# A nanobody against peptide deformylase, one step at a time

The target was a bacterial peptide deformylase, the enzyme that removes the formyl group from the N-terminal methionine of new proteins. The site was assembled from helices, strands and loops, with aromatic and aliphatic side chains lying alongside charged ones.

Target sequence: MIKEIVTDQFLLSRTAAKATNDDGQVASDLYDTLSYYYFEKGTCVGMAANMIGVNKAVIAFVDNEKIQIMYNPIIMKEEGKYATKESCLSHPREEAKDTFRYKKIKVSYLDENFKKKIKTYTGFTAQIIQHEMDHLEGVLI

Starting nanobody: QLQLVESGGGLVQAGGSMRLSCAASRNDGIVSMGWHRQAPGKQRELVAKIFEEGPYYADSVKGRFTISRDNTKNTVYLQMNSLKVEDTAVYYCAALLIGGQALYWGQGTQVTVSS

Predicted complex (target, then binder):
């Protein structure tokens, strides 16, 4: 189901609870919601579950025009720190904020079938994942 | 501040072609660039965008419009072929940064397709 986006700083600043194999509906709603905002509106390339009002460690992101799901992502290794600019969800009309990201990350997670995966990501995909993982910690740029 | 400057609009006969350009004042943090359009009395709609490797096109323009990007000039182009009267609209360049749910917009350029 496509969900309304939460922009309230208080709701977005809570640390996410660990996801379990019972959280398939959260992933399904996140998939549907990101698909709408990516394909129909063109305004979003990644999403954390707290953006749809659910305090669970689930993220979604676009990779090669396909939406990928990660449960309980953990960054294992980071390389190549760089400065970039990102928008703030809770203050979308403010100027973009400076932030630091890593060009390359190694991520441990459970996939959409709740199967363990370890993968390396680079480029914008890595930046998207890092941004969405900040949401899981309640970090707003 | 990120600023987007569009050019290339105007009047064209149905069946004709037109090329729009959009230059971004800075490139850091822009993950996607694209074009939206708004016909009189209608909502603004996505026409085309570029994210990473591949373009995305709305169904109404597939096969007729081509989006491309020149990374060295921070510029995105929209080549519009086989234009129809229904393509008449104000065309807006848009840029997306990661994080927010707001696009940065250009000023818009009028495209008018006459029969």
């Amino acid at each position: 189901m496509i969900k309304e986006i939460v922009t309230d700083q208080f709701l977005l600043s809570r640390t996410a609870a660990k996801a379990t194999n019972d959280d398939g509906q959260v992933a399904s709603d996140l998939y549907d919601t990101l698909s709408y905002y990516y394909f129909e509106k063109g305004t979003c390339v990644g999403m954390a579950a707290n953006m749809i009002g659910v305090n669970k460690a689930v993220i979604a992101f676009v990779d090669n025009e396909k939406i990928q799901i990660m449960y309980n992502p953990i960054i294992m290794k980071e390389e190549g720190k760089y400065a970039t600019k990102e928008s703030c969800l809770s203050h979308p009309r403010e100027e973009a904020k400076d932030t630091f990201r890593y060009k390359k990350i190694k991520v441990s997670y459970l996939d959409e079938n709740f199967k363990k995966k370890i993968k390396t990501y680079t480029g914008f995909t890595a930046q998207i994942i890092q941004h969405e993982m900040d949401h899981l910690e309640g970090v707003l740029i | 501040q990120l600023q987007l400057v569009e050019s290339g609009g105007g009047l064209v006969q149905a069946g004709g072609s037109m090329r729009l350009s959009c230059a971004a004042s800075r490139n850091d943090g822009i993950v996607s660039m694209g074009w939206h359009r708004q016909a009189p009395g209608k909502q603004r709609e996505l026409v085309a965008k570029i994210f990473e490797e591949g373009p995305y096109y709305a169904d109404s323009v597939k096969g007729r419009f081509t989006i491309s990007r020149d990374n060295t000039k921070n510029t995105v182009y929209l080549q519009m072929n086989s234009l129809k009267v229904e393509d008449t609209a104000v065309y807006y360049c848009a840029a997306l940064l990661i994080g927010g749910q707001a696009l940065y917009w250009g000023q818009g350029t009028q495209v008018t397709v006459s029969s």

Every structure and binding outcome here came from prediction, and none from experiment. Residues are numbered sequentially along each chain, not by an antibody scheme.

The binder began with all three of its variable loops, the CDRs, on the target. CDR1 met target Val45, Lys85 and Phe124, CDR2 lay around target Tyr38, and CDR3 reached target Thr43, Glu86 and His131, among others. At each step a script altered the running best, the highest-ranked design so far, and the variant was compared with it.

## CDR2 and the surface around target Tyr38

The first step was Lys49→Arg in CDR2. Against the running best, still the starting nanobody, the prediction was far worse. Binder Lys49 had rested against target Tyr38 and Gly42 and hydrogen-bonded to the Tyr38 backbone, whereas the variant could not be placed reliably on the target. Arginine keeps the positive charge, but its broad, flat tip may not have suited the space where lysine reached the backbone.

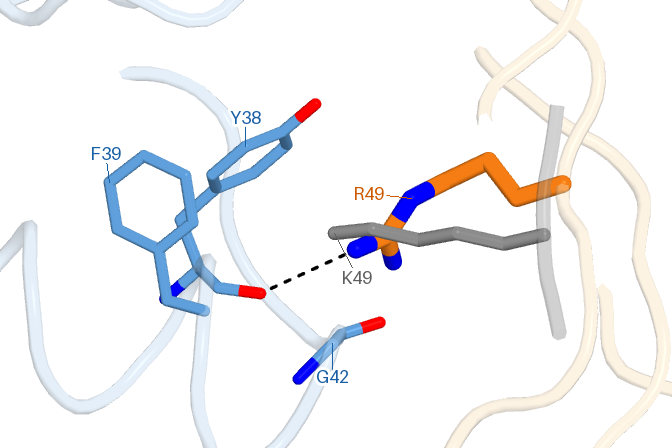
Lys49→Arg, with the old side chain in gray, the new one in orange, and target Tyr38, Phe39 and Gly42 in blue. These views use one predicted model apiece and draw its polar contacts as dashes; the text follows the consensus of the predictions, so the two can differ.

The next step paired Phe51→Leu in CDR2 with Ala102→Gly in CDR3. After these substitutions, the binder was predicted to hold the target much more loosely than the running best did. Binder Phe51 had sat in a hydrophobic cluster of target Tyr38, Val45, Val62 and Ile128, and binder Ala102 had touched target Pro92. Both substitutions removed nonpolar surface, and no trustworthy complex emerged. This step alone could not divide the blame.

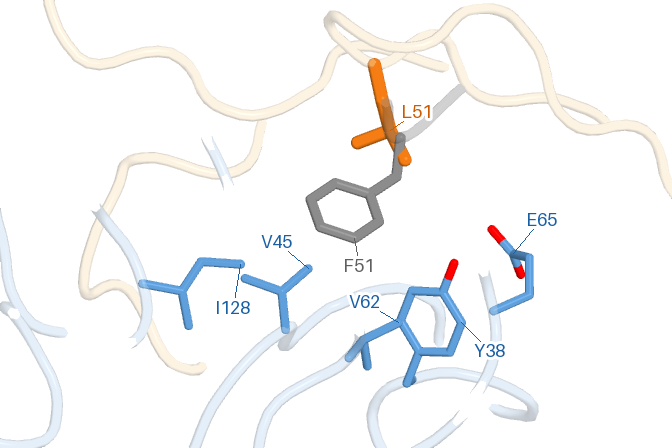
Phe51→Leu among target Tyr38, Val45, Val62, Glu65 and Ile128.

Phe51→Leu was then tried alone. Its computed effect on binding was severely detrimental, and again the binder found no dependable position. Losing the phenylalanine was therefore enough, even with binder Ala102 intact. Leucine is also hydrophobic, but it is smaller and lacks a flat ring, so it probably could not span the cluster.

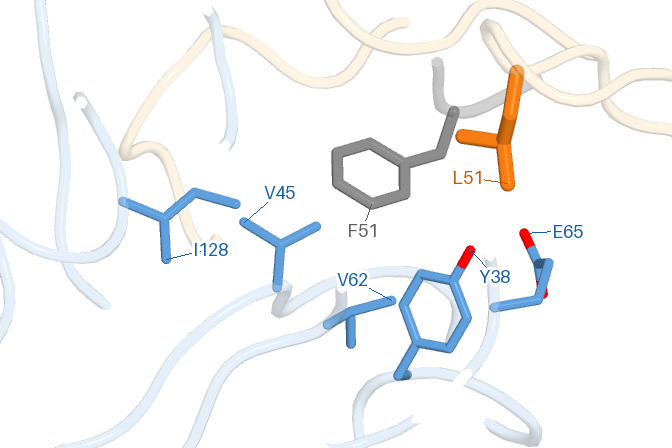
Phe51→Leu alone, beside target Tyr38, Val45, Val62 and Ile128.

## CDR1 beside target Val45 and Phe124

Val31→Pro, in CDR1, ranked far below the running best in predicted binding. Binder Val31 had nestled against target Val45 and Phe124, and the variant gave no credible arrangement to compare. Proline is similar in size, but it restricts the backbone and lacks an amide hydrogen, so it may have distorted the loop.

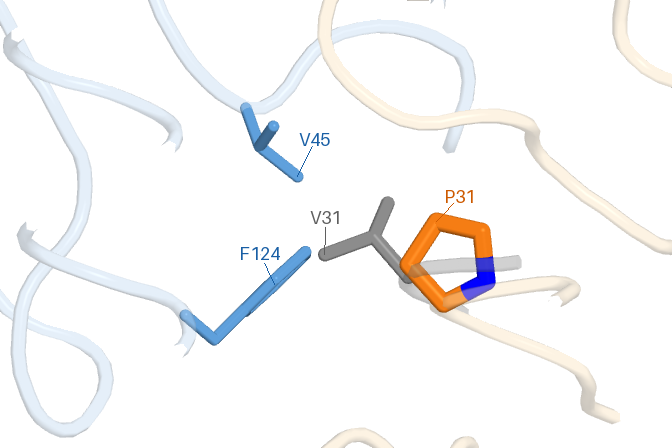
Val31→Pro next to target Val45 and Phe124.

After Val31→Asp and Lys49→Asp, made together, the binder was expected to grip far more weakly than the running best. Its placement was too uncertain to show new contacts. One substitution put a carboxylate where valine had met nonpolar side chains, and the other removed the amine suited to bonding with the backbone of target Tyr38. Either could have been costly. The starting nanobody remained the running best.

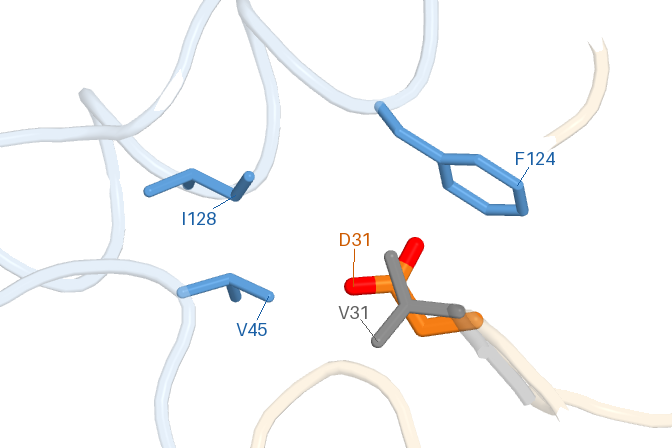
Val31→Asp, laid onto the earlier design's pose, with target Val45, Phe124 and Ile128.

## CDR3 near target Leu89, and CDR2 near target Glu65

The following step combined Gly54→Ser in CDR2 with Gln101→His in CDR3. The predicted effect on binding was favorable, and both were carried forward. Binder Gly54 had only grazed target Glu65, whereas serine settled against it. Binder Gln101 had touched target Ile5 and Tyr37, and histidine kept Ile5 while exchanging Tyr37 for Leu89.

Nearby, binder Ile98 gained contact with target Phe124, and binder Leu97 left target Lys85 and Glu86. The serine may have filled a small gap, or the histidine ring may have seated CDR3 better, but neither substitution was tested alone.

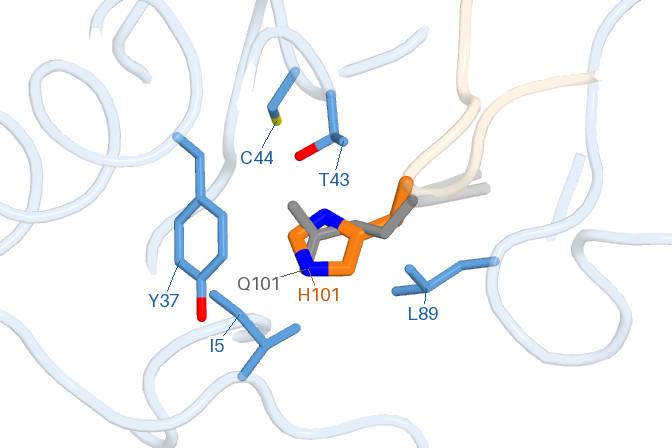
Gln101→His with target Ile5, Tyr37, Thr43, Cys44 and Leu89.

Gly100→Tyr, in CDR3, was computed to be worse than the new running best. Glycine had lightly brushed target Thr43, Cys44 and Ser87, while tyrosine lay against target Ile5, Met51 and Leu89. Other contacts appeared too, including a salt bridge from binder Arg26 to target Glu95. However, binder Phe51 lost target Ile128, binder Leu96 lost target Cys44, and binder Ile98 lost target Glu86. The large ring seems to have won its contacts by shifting the binder away from more useful ones.

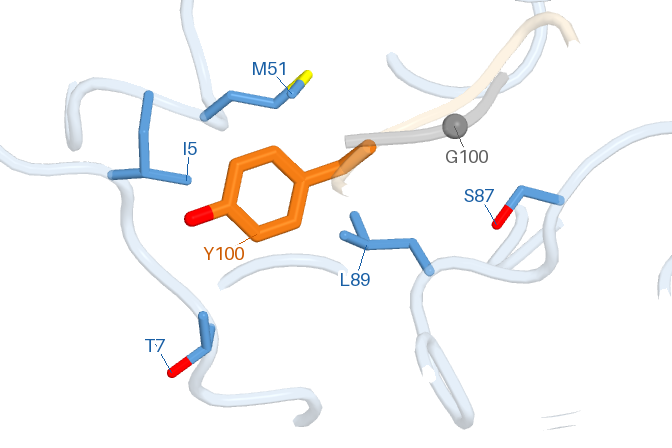
Gly100→Tyr with target Ile5, Thr7, Met51, Ser87 and Leu89.

After Gly99→Asn, one position earlier, the modelled hold was much looser than that of the running best. Binder Gly99 had made only glancing contact with target Ser87, Leu89 and His131, and the variant had no convincing bound position. Glycine fits tight spaces and permits unusual backbone angles, and either property could have mattered here.

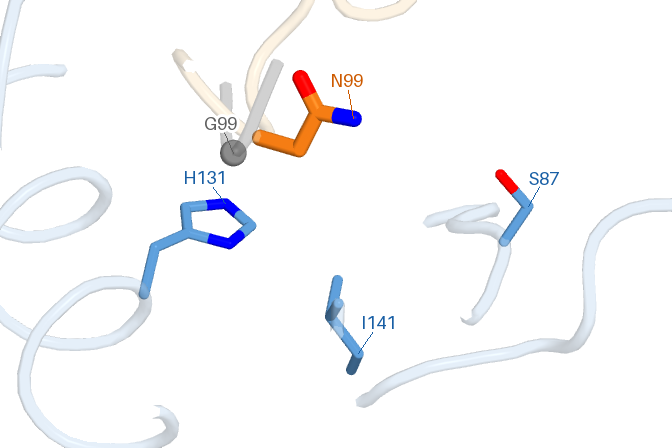
Gly99→Asn near target Ser87, His131 and Ile141.

## Around target Phe124 and the Thr43 loop

The predicted effect of Glu52→Arg, in CDR2, was detrimental. In the running best, binder Glu52 leaned on target Phe124. Arginine kept that contact and added a salt bridge to target Asp63 and a hydrogen bond to target Thr125. Elsewhere, binder Leu97 gained target Ala96 and binder His101 lost target Ile5. These contacts looked attractive on balance and did not explain the decline.

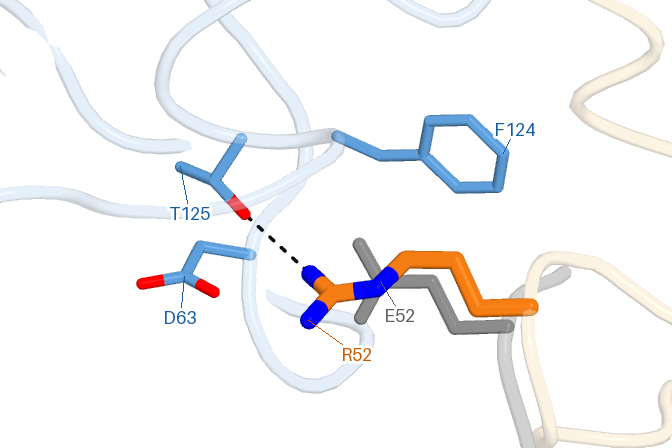
Glu52→Arg with target Asp63, Phe124 and Thr125.

For Leu96→Tyr in CDR3, the prediction relative to the running best was far worse. Binder Leu96 had fitted against target Thr43 and Cys44, and with tyrosine no reliable complex was found. A longer, rigid ring with a polar tip was plausibly too much for the space beside that target loop.

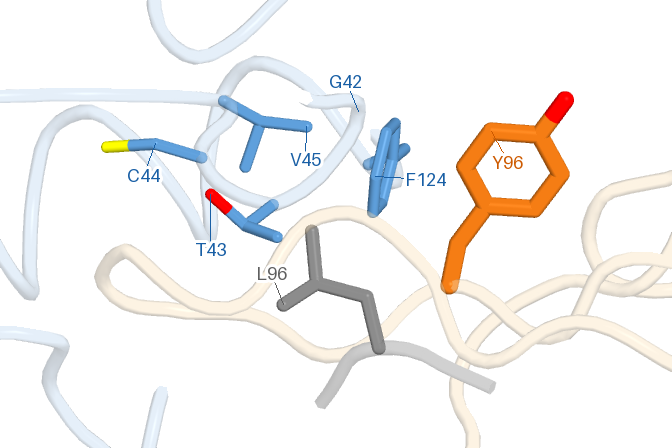
Leu96→Tyr with target Gly42, Thr43, Cys44, Val45 and Phe124.

After Ile30→Arg in CDR1, the binder was predicted to hold on far less tightly than the running best. Binder Ile30 had scarcely reached target Phe124, yet the variant could not be positioned with confidence. Direct contacts did not account for so large a loss. The isoleucine may have supported its own loop in a way that a charged side chain could not.

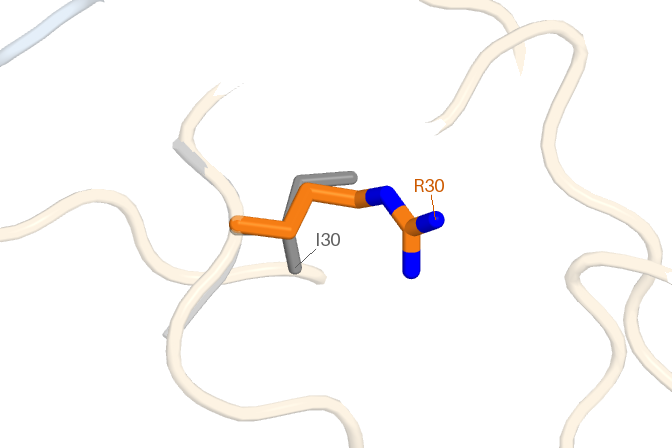
Ile30→Arg, with no target residue close enough to be drawn.

## Contacts with target Phe39, Pro92 and Phe124

Tyr56→Ile in CDR2 came together with Ala102→Leu in CDR3. Their joint effect on modelled binding was unfavorable. Binder Tyr56 had rested on target Phe39 and hydrogen-bonded to its backbone. Isoleucine touched target Tyr38 and Phe39 but had no hydroxyl for that bond, while binder Leu102 simply kept alanine's contact with target Pro92.

Binder Ser54 also gained a hydrogen bond to target Glu65, binder Leu97 regained target Lys85 and Glu86, and binder Ile98 lost target Phe124. The decline could not be assigned to either substitution, and neither was kept.

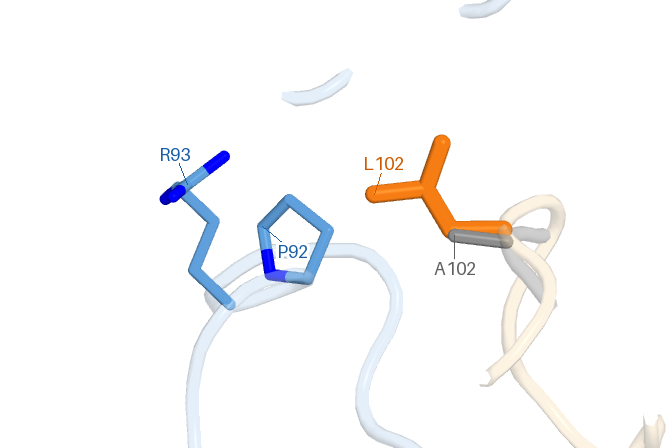
Ala102→Leu beside target Pro92 and Arg93.

Glu52→Asp, in CDR2, was predicted to bind better than the running best and was carried forward. Aspartate touched target Phe124, as glutamate had. Binder Leu97 gained target Ala96, while binder Lys49 lost target Gly42, binder His101 lost target Ile5, and binder Tyr56 lost its hydrogen bond to target Phe39.

The contacts offered no clear reason for the gain. Since the longer, positive arginine had fared worse, a short acidic side chain may have suited this position. The result also suggested that the hydrogen bond from binder Tyr56 was dispensable.

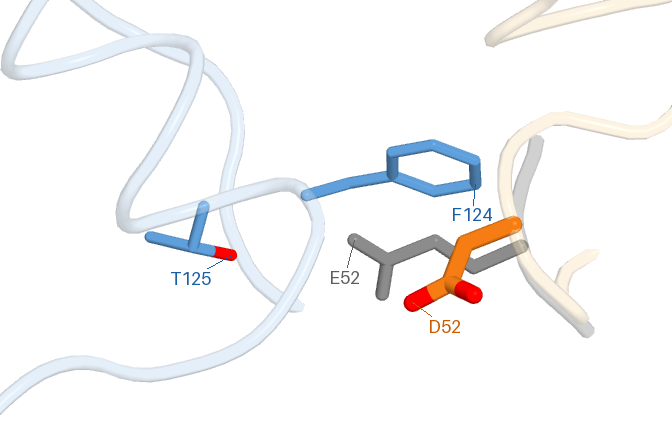
Glu52→Asp beside target Phe124 and Thr125.

## CDR1 along target Lys85

After Arg26→Gln and Asp28→Tyr, both in CDR1, the expected hold was looser than that of the running best. Both original residues had lain against target Lys85. Glutamine hardly reached it, while tyrosine covered target Thr84 and Lys85. Removing a negative charge near that lysine may have hurt, as may losing the arginine's packing, but the two were never separated.

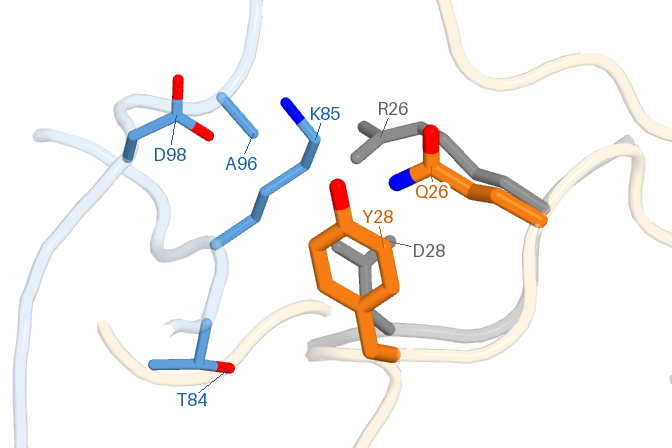
Asp28→Tyr and Arg26→Gln with target Thr84, Lys85, Ala96 and Asp98.

## The side chains that meet target Ile128

The computed effect of Phe51→Ile, in CDR2, was strongly detrimental. Isoleucine retained target Tyr38 but lost the ring's contacts with target Val45, Val62 and Ile128, and binder Leu97 parted from target Ala96. Together with the leucine result, this suggested that hydrophobicity alone was insufficient and that the cluster needed the reach and shape of the ring.

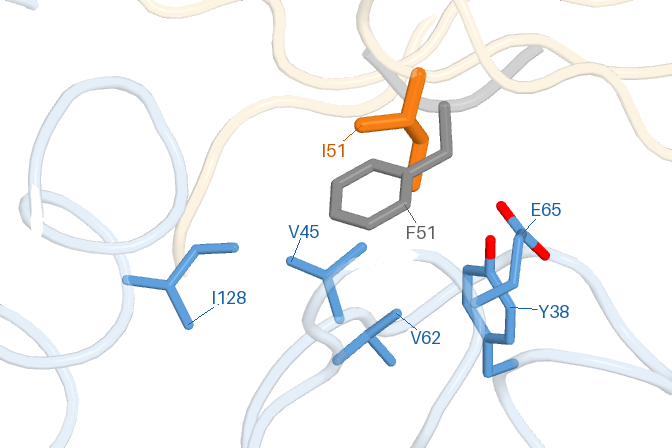
Phe51→Ile among target Tyr38, Val45, Val62, Glu65 and Ile128.

Ile98→Val, in CDR3, came out ahead of the running best in predicted binding and was kept. Valine preserved the packing against target Glu86, Gln127, Ile128 and His131, along with the backbone-to-backbone hydrogen bond to target Ser87. It gave up target Phe124, while neighboring binder Leu97 regained target Lys85. Trimming one carbon may have let the loop settle more comfortably while keeping a β-branched, nonpolar side chain in place.

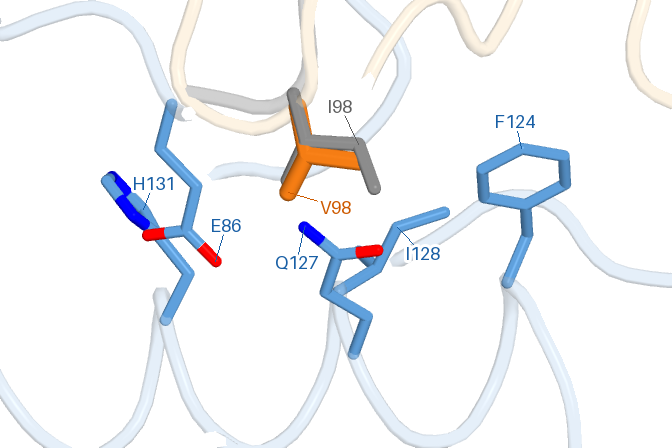
Ile98→Val with target Glu86, Phe124, Gln127, Ile128 and His131.

## The interface as a whole

The best design overall carried Glu52→Asp, Gly54→Ser, Ile98→Val and Gln101→His. It was predicted to bind far better than the starting nanobody, and its interface was modelled with confidence.

Final sequence: QLQLVESGGGLVQAGGSMRLSCAASRNDGIVSMGWHRQAPGKQRELVAKIFDESPYYADSVKGRFTISRDNTKNTVYLQMNSLKVEDTAVYYCAALLVGGHALYWGQGTQVTVSS

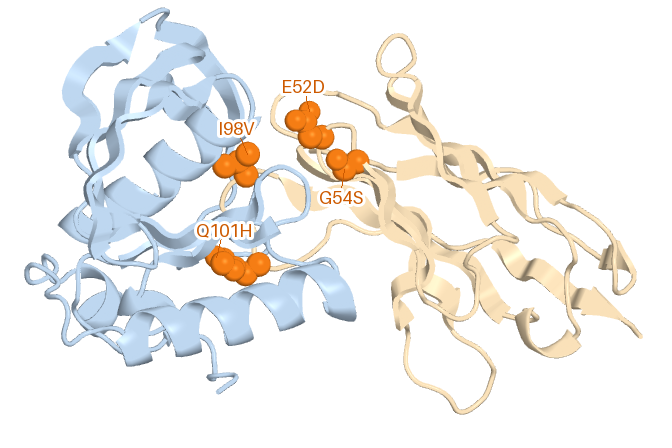
The whole final complex, with the target in pale blue, the binder in pale orange, and the side chains that differ from the start as orange spheres.

The predictions favored a binder with a closely fitted nonpolar center. Binder Phe51 supplied an aromatic ring to target Tyr38, Val45, Val62 and Ile128. Aliphatic residues carried the neighboring surfaces, with binder Val31 against target Val45 and Phe124, binder Leu96 against target Thr43 and Cys44, and binder Val98 beside target His131, its backbone bonded to target Ser87. Binder Lys49 provided a slender hydrogen-bond donor for the backbone of target Tyr38.

Around that center, the predictions favored a short acid at binder position 52, serine at 54 together with histidine at 101, isoleucine at 30, and glycine at 99 and 100. They also preferred the original binder pairs Arg26 with Asp28, and Tyr56 with Ala102, over the replacements tried.

They argued against aliphatic replacements for binder Phe51, proline at 31, paired aspartates at 31 and 49, added bulk at 96, 99 or 100, and arginine at 30, 49 or 52. Predicted binding improved through modest changes in size and shape that preserved the central packing, whereas extra contacts, even salt bridges, did not guarantee a gain.